The target is mannose-6-phosphate isomerase from Desulfococcaceae.

Target sequence: MEKISISDKLRTFDKYWQSKLVGEFNSQSVKLAKMKGEFDWHHHKTEDELFLILKGQLKVDFKNEYVTLNEGELFIVPRNRGHRLVAEQEVQLLVVEPKSTLNIERPQEENHADDDS

Starting binder sequence: GLEGLSEEERKRRFIRLLQEAAREKFERNPNAPISLDLAYYGALAGITVEQAIRYKPEARRAVRALIRELRRAAQ

Predicted structure:
Amino acid sequence: MEKISISDKLRTFDKYWQSKLVGEFNSQSVKLAKMKGEFDWHHHKTEDELFLILKGQLKVDFKNEYVTLNEGELFIVPRNRGHRLVAEQEVQLLVVEPKSTLNIERPQEENHADDDS
Amino acid sequence: GLEGLSEEERKRRFIRLLQEAAREKFERNPNAPISLDLAYYGALAGITVEQAIRYKPEARRAVRALIRELRRAAQ
């Protein structure tokens, strides 16, 4: 068993809307993510999600209300609840979600000029 | 047809359901990340949550392959 340095793990990736798995406990995955911009409306049918803000500010929009999360604040997004994520500046967060969640993340940048394929 | 479903056949159904769900999400918003509830689609395919988690790496590859094809076709 080893402790995990969140700051060290955050330095290992720079792309927005990607997550890095840092650990698992029981049936949950613990991930770190960086976000900037908007993640469009979505929901999770059977699973709650936990967000803990490490740096910056994240707005979680629901249909008729919103929640603003600052550093050190924690929020559990209920299952079956449509929401949108907005980060005007870079936000860094810890995410706890079930191992049974499959994420396909989009690269932060479209960079055709650098594509060698 | 034969209704005897092997674990392999149920796994193939599970992966196909995930690909269909991913296509729908891609078509709605090609630029958004995609999140899929494996427990939900596993239940529809007749597998347990533990099996769905065990199949996750293969499911990820199959869904990513489909998304790459959809992006290429949209260019």

All structures and binding effects described here were predicted by computation, and none was measured in a laboratory.

The first variant changed the binder's Pro33 to Gly, Arg64 to Leu and Arg71 to Asn. Pro33, in a loop, had rested on target Phe39, while in the third helix Arg64 lay against target Ile104 and Arg71 grazed target Arg106 and Pro107. The predicted outcome for engagement of the target was an improvement, and this became the working design. Gly33 formed backbone hydrogen bonds with target Glu38 and Asp40, Leu64 kept the Ile104 contact, and Asn71 bonded to the Pro107 backbone and met target Gln108. Glycine offers flexibility and a backbone NH that proline lacks, which may have let the loop settle, though the three substitutions shared the credit.

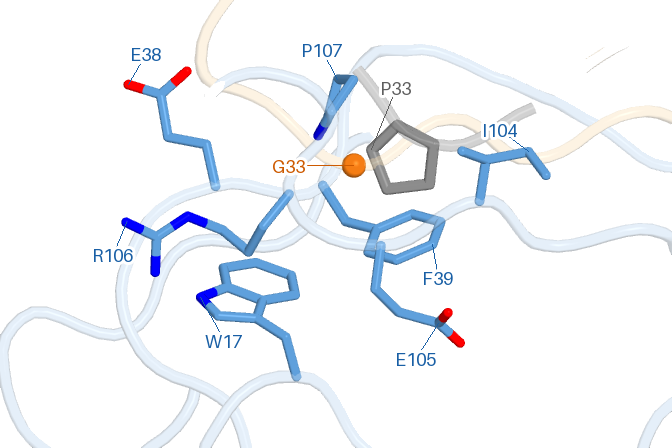
Pro33 to Gly near target Glu38, Phe39 and Ile104, with the old side chain gray, the new one orange and target residues blue. Dashes in these pictures mark polar contacts in a single prediction; some don't hold up in repeat predictions, and the text doesn't count them.

The next variant changed Leu38 to Tyr and Arg60 to Glu. Leu38, in the binder's second helix, had nestled against target Ser100 and Leu102; Arg60, in the third, had touched Leu102 and hydrogen-bonded to the backbone of target Asn103. Against the working design, the variant lost heavily on predicted affinity. Tyr38 kept leucine's contacts, but Glu60 gave up the hydrogen bond, plausibly because a carboxylate cannot donate one to a backbone carbonyl.

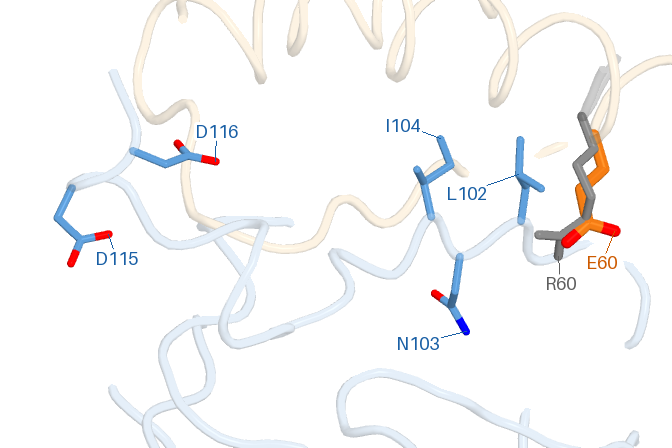
Arg60 to Glu near target Leu102, Asn103 and Ile104.

Phe26 to Leu was then paired with Leu36 to Asn. Phe26, in the binder's first helix, had covered target Pro107 and Gln108, and Leu36, in its strand, had met target Leu102 through both backbone and side chain. With these in the binder, computed affinity fell. Leu26 reached only Pro107, and Asn36 retained only the backbone bond. Reduced nonpolar coverage was a likely cause.

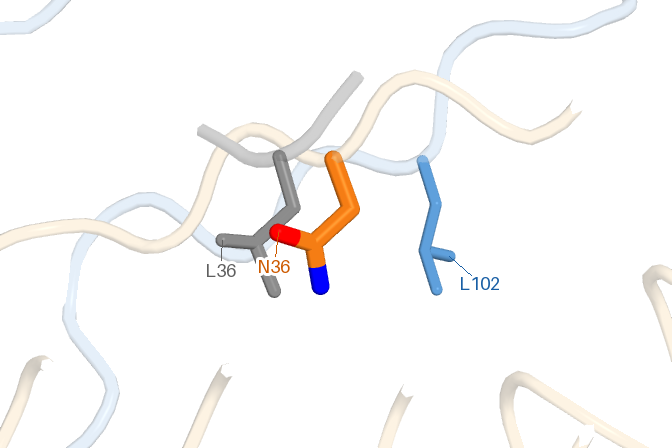
Leu36 to Asn beside target Leu102.

Another variant changed Gly33 back to Pro, Ile53 to Glu and Lys56 to Gln. Gly33 had bonded to target Glu38 and Asp40, and Ile53 had leaned on target Lys99 and Ser100. Lys56 had bonded to the backbone of target Lys99 and Thr101 and touched Leu102, close to the like charge of target Lys31. The modelled interaction suffered greatly. Pro33 shifted to target Trp17 and Glu105, Glu53 kept only Ser100, and Gln56 hardly reached its former partners. Losing hydrogen bonds at both 33 and 56 probably outweighed any relief of charge repulsion.

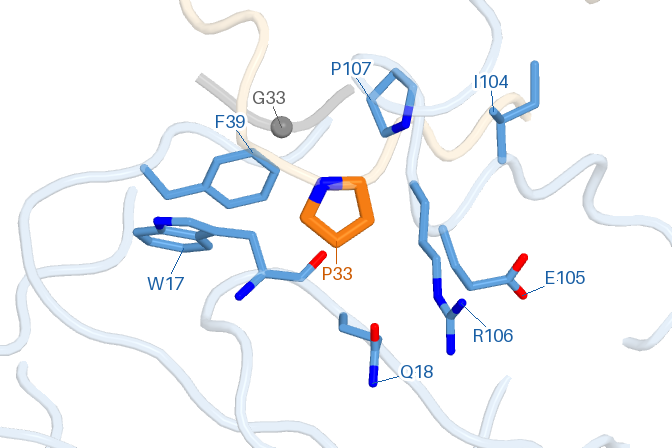
Gly33 to Pro near target Trp17, Phe39 and Glu105.

Phe26 to Met, Ile34 to Leu and Leu38 to Met followed. Phe26 had covered target Pro107 and Gln108, Ile34 had paired with the target's Ile104 backbone and touched Pro107, and Leu38 had sat against target Ser100 and Leu102. The expected effect on engagement was a loss. Met38 preserved its contacts, but Met26 let go of Gln108 and Leu34 of Pro107, suggesting that side-chain shape mattered here as well as hydrophobicity.

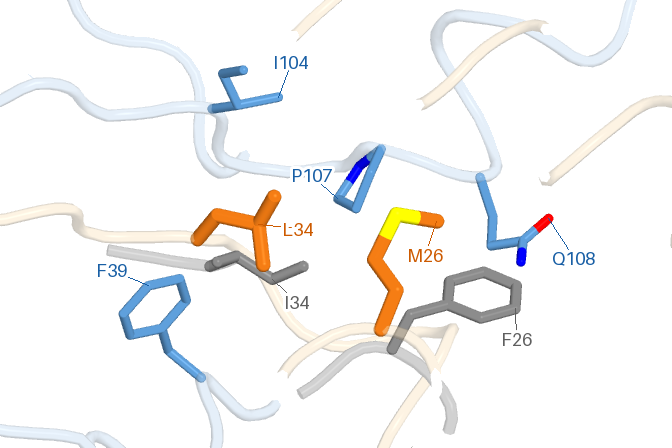
Ile34 to Leu and Phe26 to Met near target Ile104, Pro107 and Gln108.

Next came Ala32 to Leu with Leu38 to Tyr. Ala32, in the binder's loop, had fitted against target Glu38 and Asp40, and Leu38 against target Ser100 and Leu102. The variant fell far behind the working design on predicted affinity. No reliable bound arrangement emerged, so crowding by the larger side chains remained a guess.

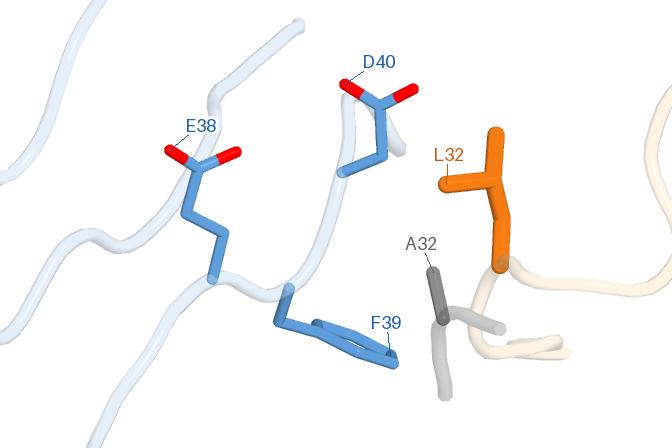
Ala32 to Leu near target Glu38, Phe39 and Asp40.

Tyr40 to Pro was combined with Arg60 to Trp. The binder's Tyr40 had lain against target Lys45, while Arg60 had engaged target Leu102 and Asn103. With this pair in place, predicted affinity dropped. Pro40 only brushed Lys45, whereas Trp60 kept the Asn103 backbone bond and added contact with target Ile104. Proline may have disturbed the second helix, or arginine's charge may have been missed; the hydrogen bond at 60 was evidently no guarantee.

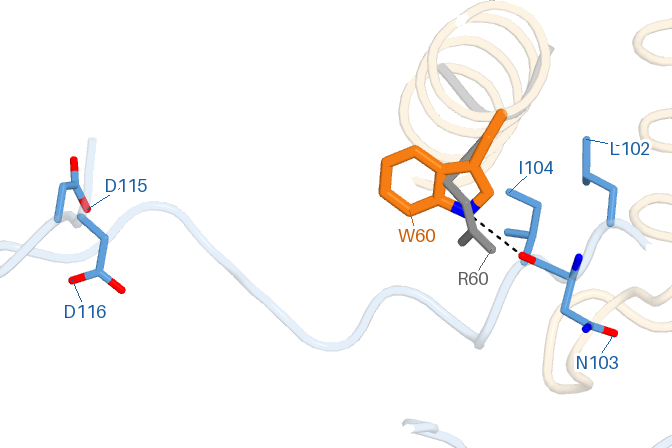
Arg60 to Trp near target Leu102, Asn103 and Ile104.

The following variant changed Asn29 to Phe and Arg60 to Asn. Asn29, in the loop, had hydrogen-bonded to target Glu38, and Arg60 to the target's Asn103 backbone. The computed interaction weakened. Both bonds disappeared, although the Phe29 backbone found target Arg106. Phenylalanine has no side-chain donor, and asparagine was probably too short to stand in for arginine.

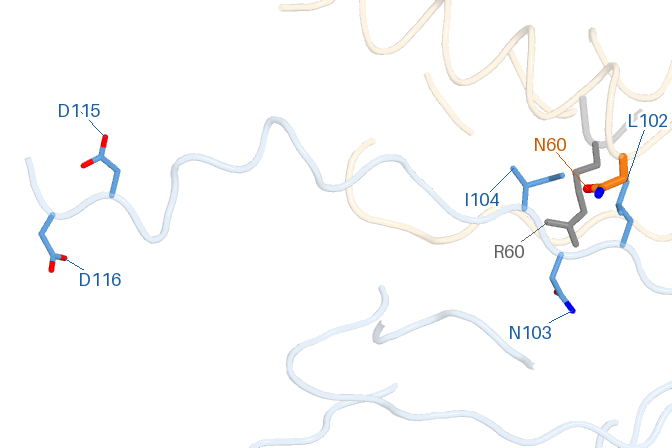
Arg60 to Asn near target Leu102, Asn103 and Ile104.

Pro30 to Leu, Arg60 to Leu and Asn71 to Leu were tried together. Pro30 and Asn71 had both touched target Gln108, while Asn71 and Arg60 had bonded to the target backbone at Pro107 and Asn103, respectively. The predicted result for engagement was a large loss. The binder could not be placed with confidence. Leucine could supply neither side-chain hydrogen bond, which offered a possible explanation.

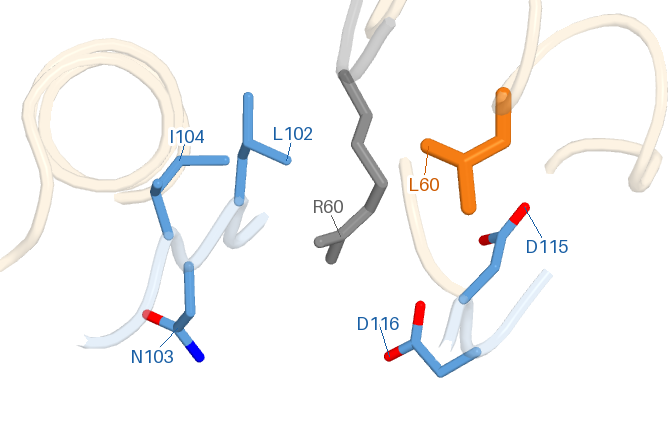
Arg60 to Leu near target Leu102, Asn103 and Ile104, with the variant laid onto the earlier design's pose.

Ala32 to Arg, Ile34 to Phe and Leu38 to Phe came next. The old residues had met the target at Glu38 and Asp40, at Ile104 and Pro107, and at Ser100 and Leu102, respectively. Against the working design, the variant lost badly on modelled affinity. Arg32 gained a salt bridge with target Asp40 and both phenylalanines kept their partners, but position 32 and binder Asn29 lost target Glu38. These contacts did not readily explain so large a decline.

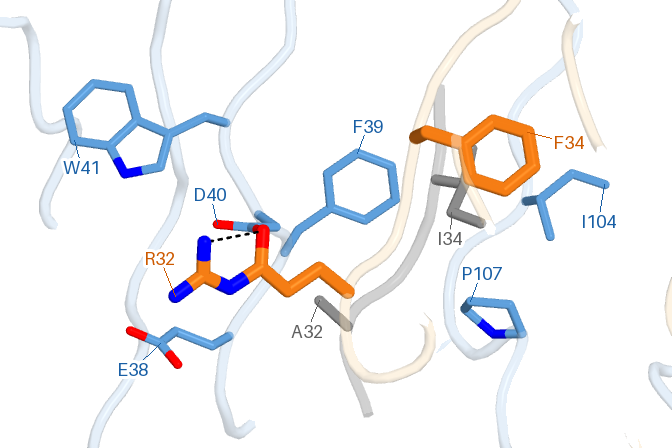
Ala32 to Arg and Ile34 to Phe near target Glu38, Asp40, Ile104 and Pro107.

Leu2 to Val was then paired with Lys56 to Arg. Leu2 had made no lasting target contact, and Lys56 had bonded to the backbone of target Lys99 and Thr101, near target Lys31. With these substitutions, predicted affinity rose, and the variant became the working design. Val2 stayed off the interface. Arg56 kept the backbone bonds and no longer sat close to Lys31, while binder Leu38 gained target Thr101. Arginine was the likelier contributor, perhaps because its broad guanidinium group suits backbone carbonyls.

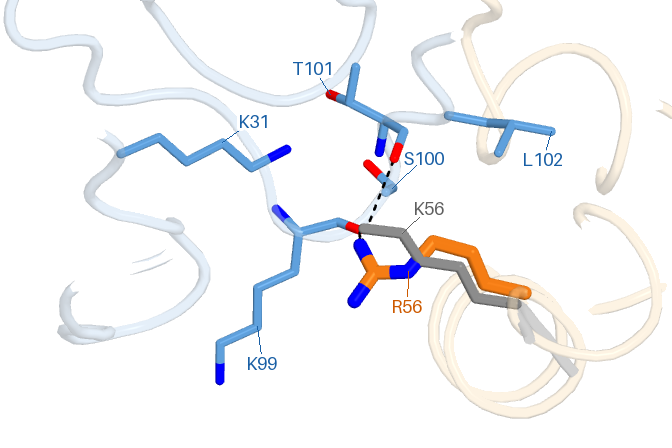
Lys56 to Arg near target Lys31, Lys99 and Thr101.

The next variant changed Ala32 to Met and Ile67 to Leu. Ala32 had adjoined target Glu38 and Asp40, and Ile67, in the third helix, had touched target Pro107. The expected interaction suffered severely. Met32 kept alanine's partners, but the hydrogen bonds from binder Asn29 and Gly33 vanished, and Leu67 merely skimmed target Ile104. The longer residue at 32 may have displaced the loop.

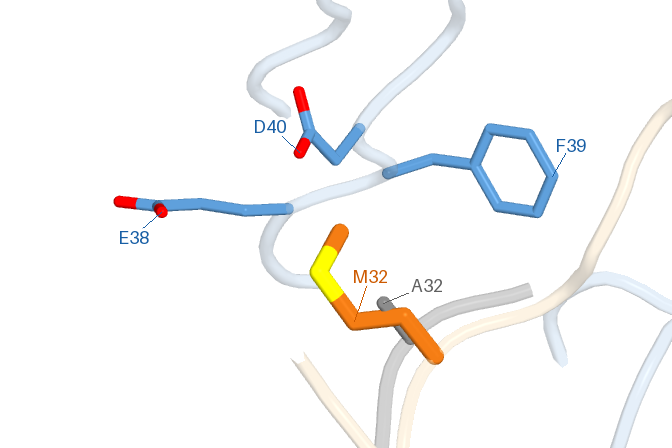
Ala32 to Met near target Glu38, Phe39 and Asp40.

Phe26 to Arg accompanied Leu38 to Phe. Phe26 had rested on target Pro107, and Leu38 on target Ser100, Thr101 and Leu102. The computed outcome for engagement was a steep loss. Arg26 found no stable partner, Phe38 lost Thr101, and binder Asn29 and Ala32 left target Glu38. A charged, flexible chain was probably a poor replacement for a ring lying on proline.

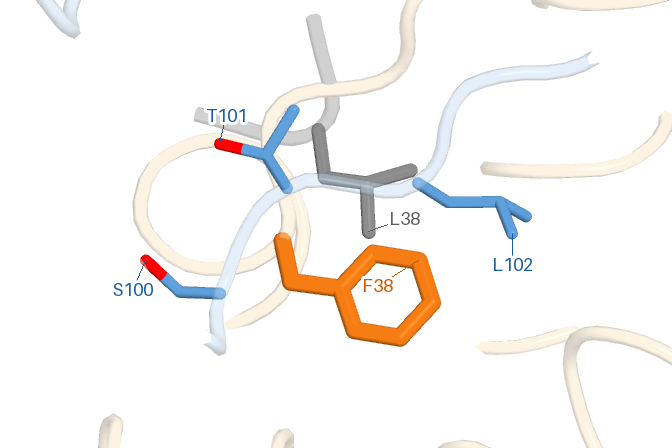
Leu38 to Phe near target Ser100, Thr101 and Leu102.

Asn29 to Arg, Asp37 to Leu and Leu64 to Glu followed. Asn29 had bonded to target Glu38, Asp37 in the strand had bonded to the target's Lys45 backbone, and Leu64 had lain against target Ile104. The variant trailed the working design by a wide margin in predicted affinity. It yielded no trustworthy pose. Removing a hydrogen-bond acceptor at 37 or placing an acid beside Ile104 could each have contributed.

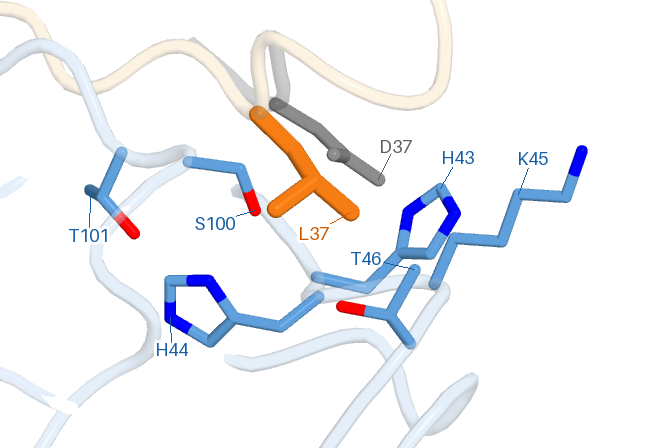
Asp37 to Leu near target His44, Lys45 and Thr46, with the variant laid onto the earlier design's pose.

Another variant changed Asp37 to Val and Arg60 to Leu. Asp37 had bonded to the backbone of target Lys45, and in this working design Arg60 had simply touched target Leu102. With both introduced, modelled affinity fell sharply. The binding geometry was again uncertain, though the result suggested that at least one of these positions needed its polar group.

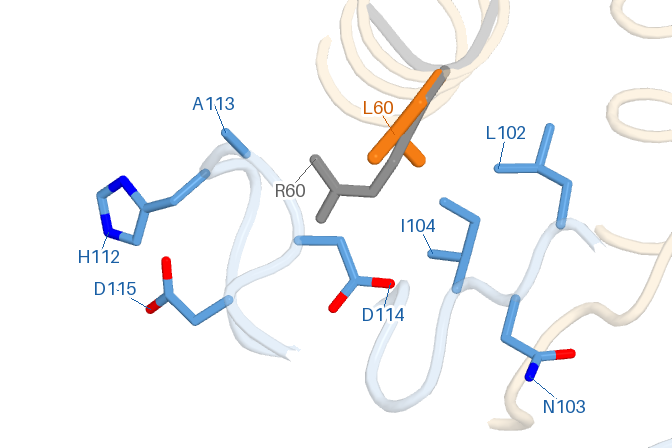
Arg60 to Leu near target Leu102, Asn103 and Ile104, with the variant laid onto the earlier design's pose.

Lys25 to Asn was tried with Ala32 to Gly. Lys25, in the first helix, had bonded to the backbone of target Trp41, and Ala32 had sat against target Glu38 and Asp40. The predicted interaction deteriorated markedly. Both new residues bonded to target Arg106 instead, and binder Asn29 and Gly33 lost their bonds to Glu38. Lysine's reach and alanine's methyl group may both have helped position the loop.

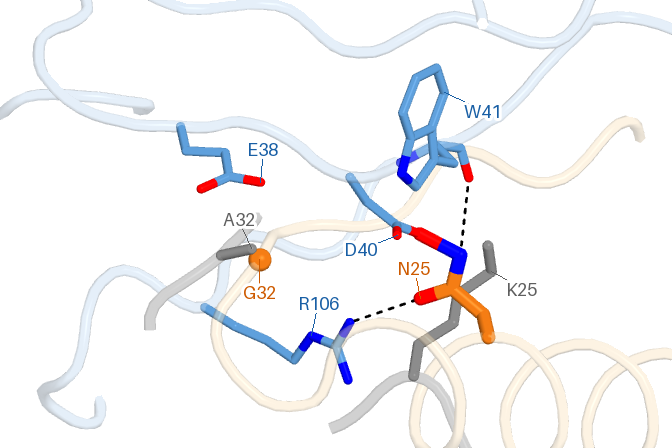
Ala32 to Gly and Lys25 to Asn near target Glu38, Asp40, Trp41 and Arg106.

Tyr40 to Asp came with Ile53 to Thr. Tyr40 by then only grazed target Lys45, while Ile53 leaned on target Lys99 and Ser100. The expected effect on engagement was an improvement, and both substitutions entered the working design. The binder's new Asp40 formed a salt bridge with Lys45 and a hydrogen bond with target His43, and binder Asp37 and Ala39 also closed against Lys45. Thr53 kept only Lys99. Charge complementarity at 40 was the likelier source of the gain, although it was not tested alone.

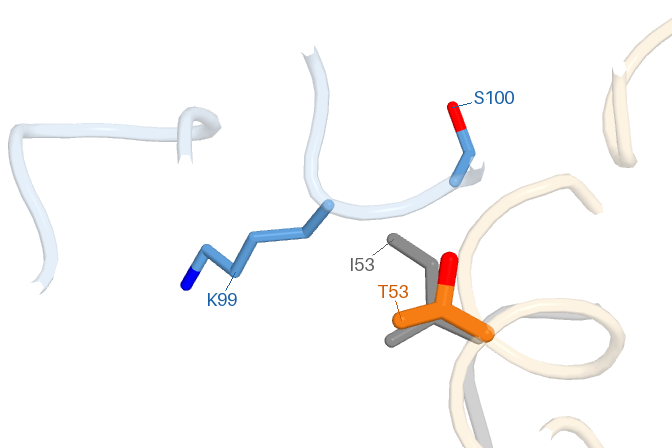
Ile53 to Thr near target Lys99 and Ser100.

The next variant changed Ala32 to Leu, Leu38 to Phe and Asn71 to Ser. Ala32 had met target Glu38 and Asp40, Leu38 had spanned target Ser100 to Leu102, and Asn71 had engaged target Pro107 and Gln108. Against the working design, it lost heavily on computed affinity. No dependable complex was obtained, as when 32 and 38 had been enlarged to Leu and Tyr, hinting at limited room at one or both.

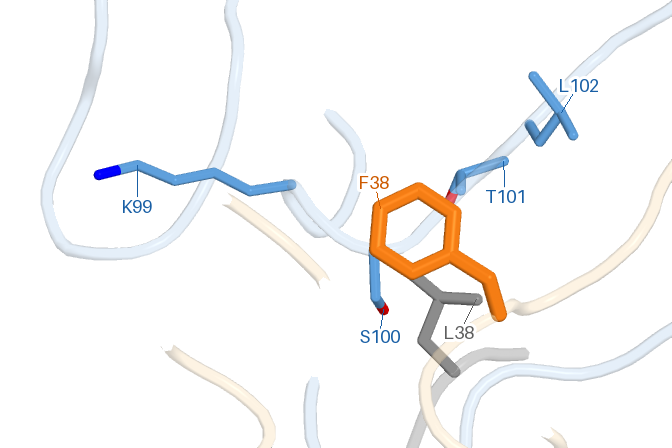
Leu38 to Phe near target Ser100, Thr101 and Leu102.

Leu38 to Arg, Val49 to Gln and Leu64 to Pro were also combined. Leu38 had bonded to the target's Ser100 backbone and reached Thr101 and Leu102, Val49 had brushed target Thr46 and Ser100, and Leu64 had covered target Ile104. With these in the binder, predicted affinity dropped steeply. Arg38 only touched Ser100, without the backbone bond, Gln49 made no steady contact, and Pro64 scarcely reached Ile104. Charge at a nonpolar contact and proline within a helix were both plausible causes.

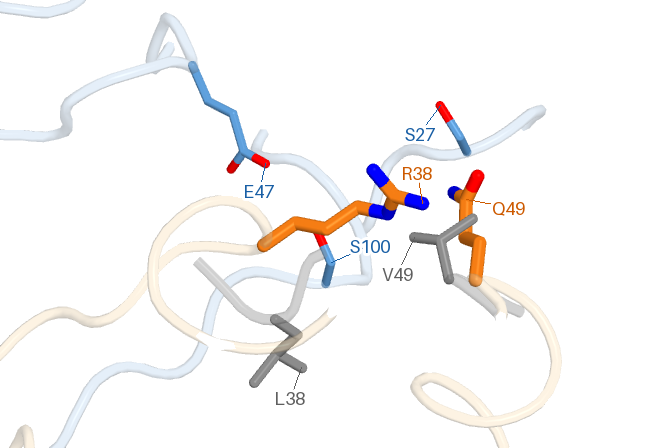
Leu38 to Arg and Val49 to Gln near target Ser27, Glu47 and Ser100, with the old binder laid onto the new pose.

The best design overall carried Leu2 to Val, Pro33 to Gly, Tyr40 to Asp, Ile53 to Thr, Lys56 to Arg, Arg64 to Leu and Arg71 to Asn. It had a confidently modelled interface and was predicted to bind far better than the starting binder.

Final binder sequence: GVEGLSEEERKRRFIRLLQEAAREKFERNPNAGISLDLADYGALAGITVEQATRYRPEARRAVLALIRELNRAAQ

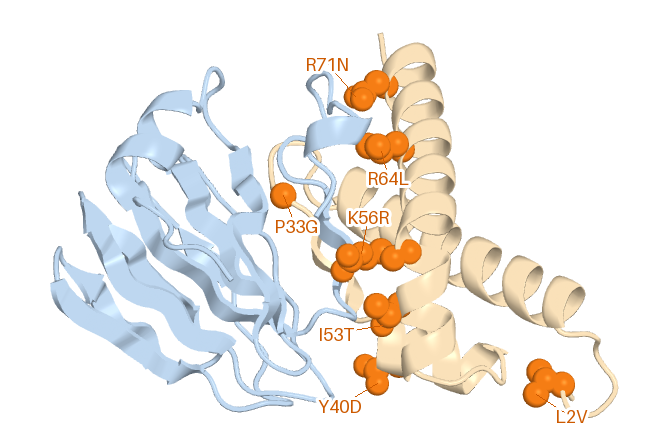
The whole final complex, with the target pale blue, the binder pale orange and side chains that differ from the start as orange spheres.

The predictions favored a binder whose residues 34, 36 and 38 paired backbone to backbone with target Ile104, Leu102 and Ser100. Around that core they favored nonpolar side chains of particular shapes: Phe26, Ile34 and Ile67 against target Pro107, Val63 and Leu64 against Ile104, and Leu at 36 and 38. Beside target Glu38 and Asp40, the preferred binder loop had Asn29 for hydrogen bonding, a compact Ala32, and Gly33 with its backbone free to bond.

The favored polar residues were binder Asp37 and Asp40 facing target His43 to Lys45, along with Lys25, Arg56, Arg60 and Asn71 donating hydrogen bonds to the target backbone. In the final model, Arg60 also formed a salt bridge with target Glu105. The predictions argued against any replacement tried for binder Phe26, Ala32, Leu38 or Arg60, nonpolar residues at 37, and proline at 33, 40 or 64. Because substitutions always came in groups, each of these preferences remained an inference.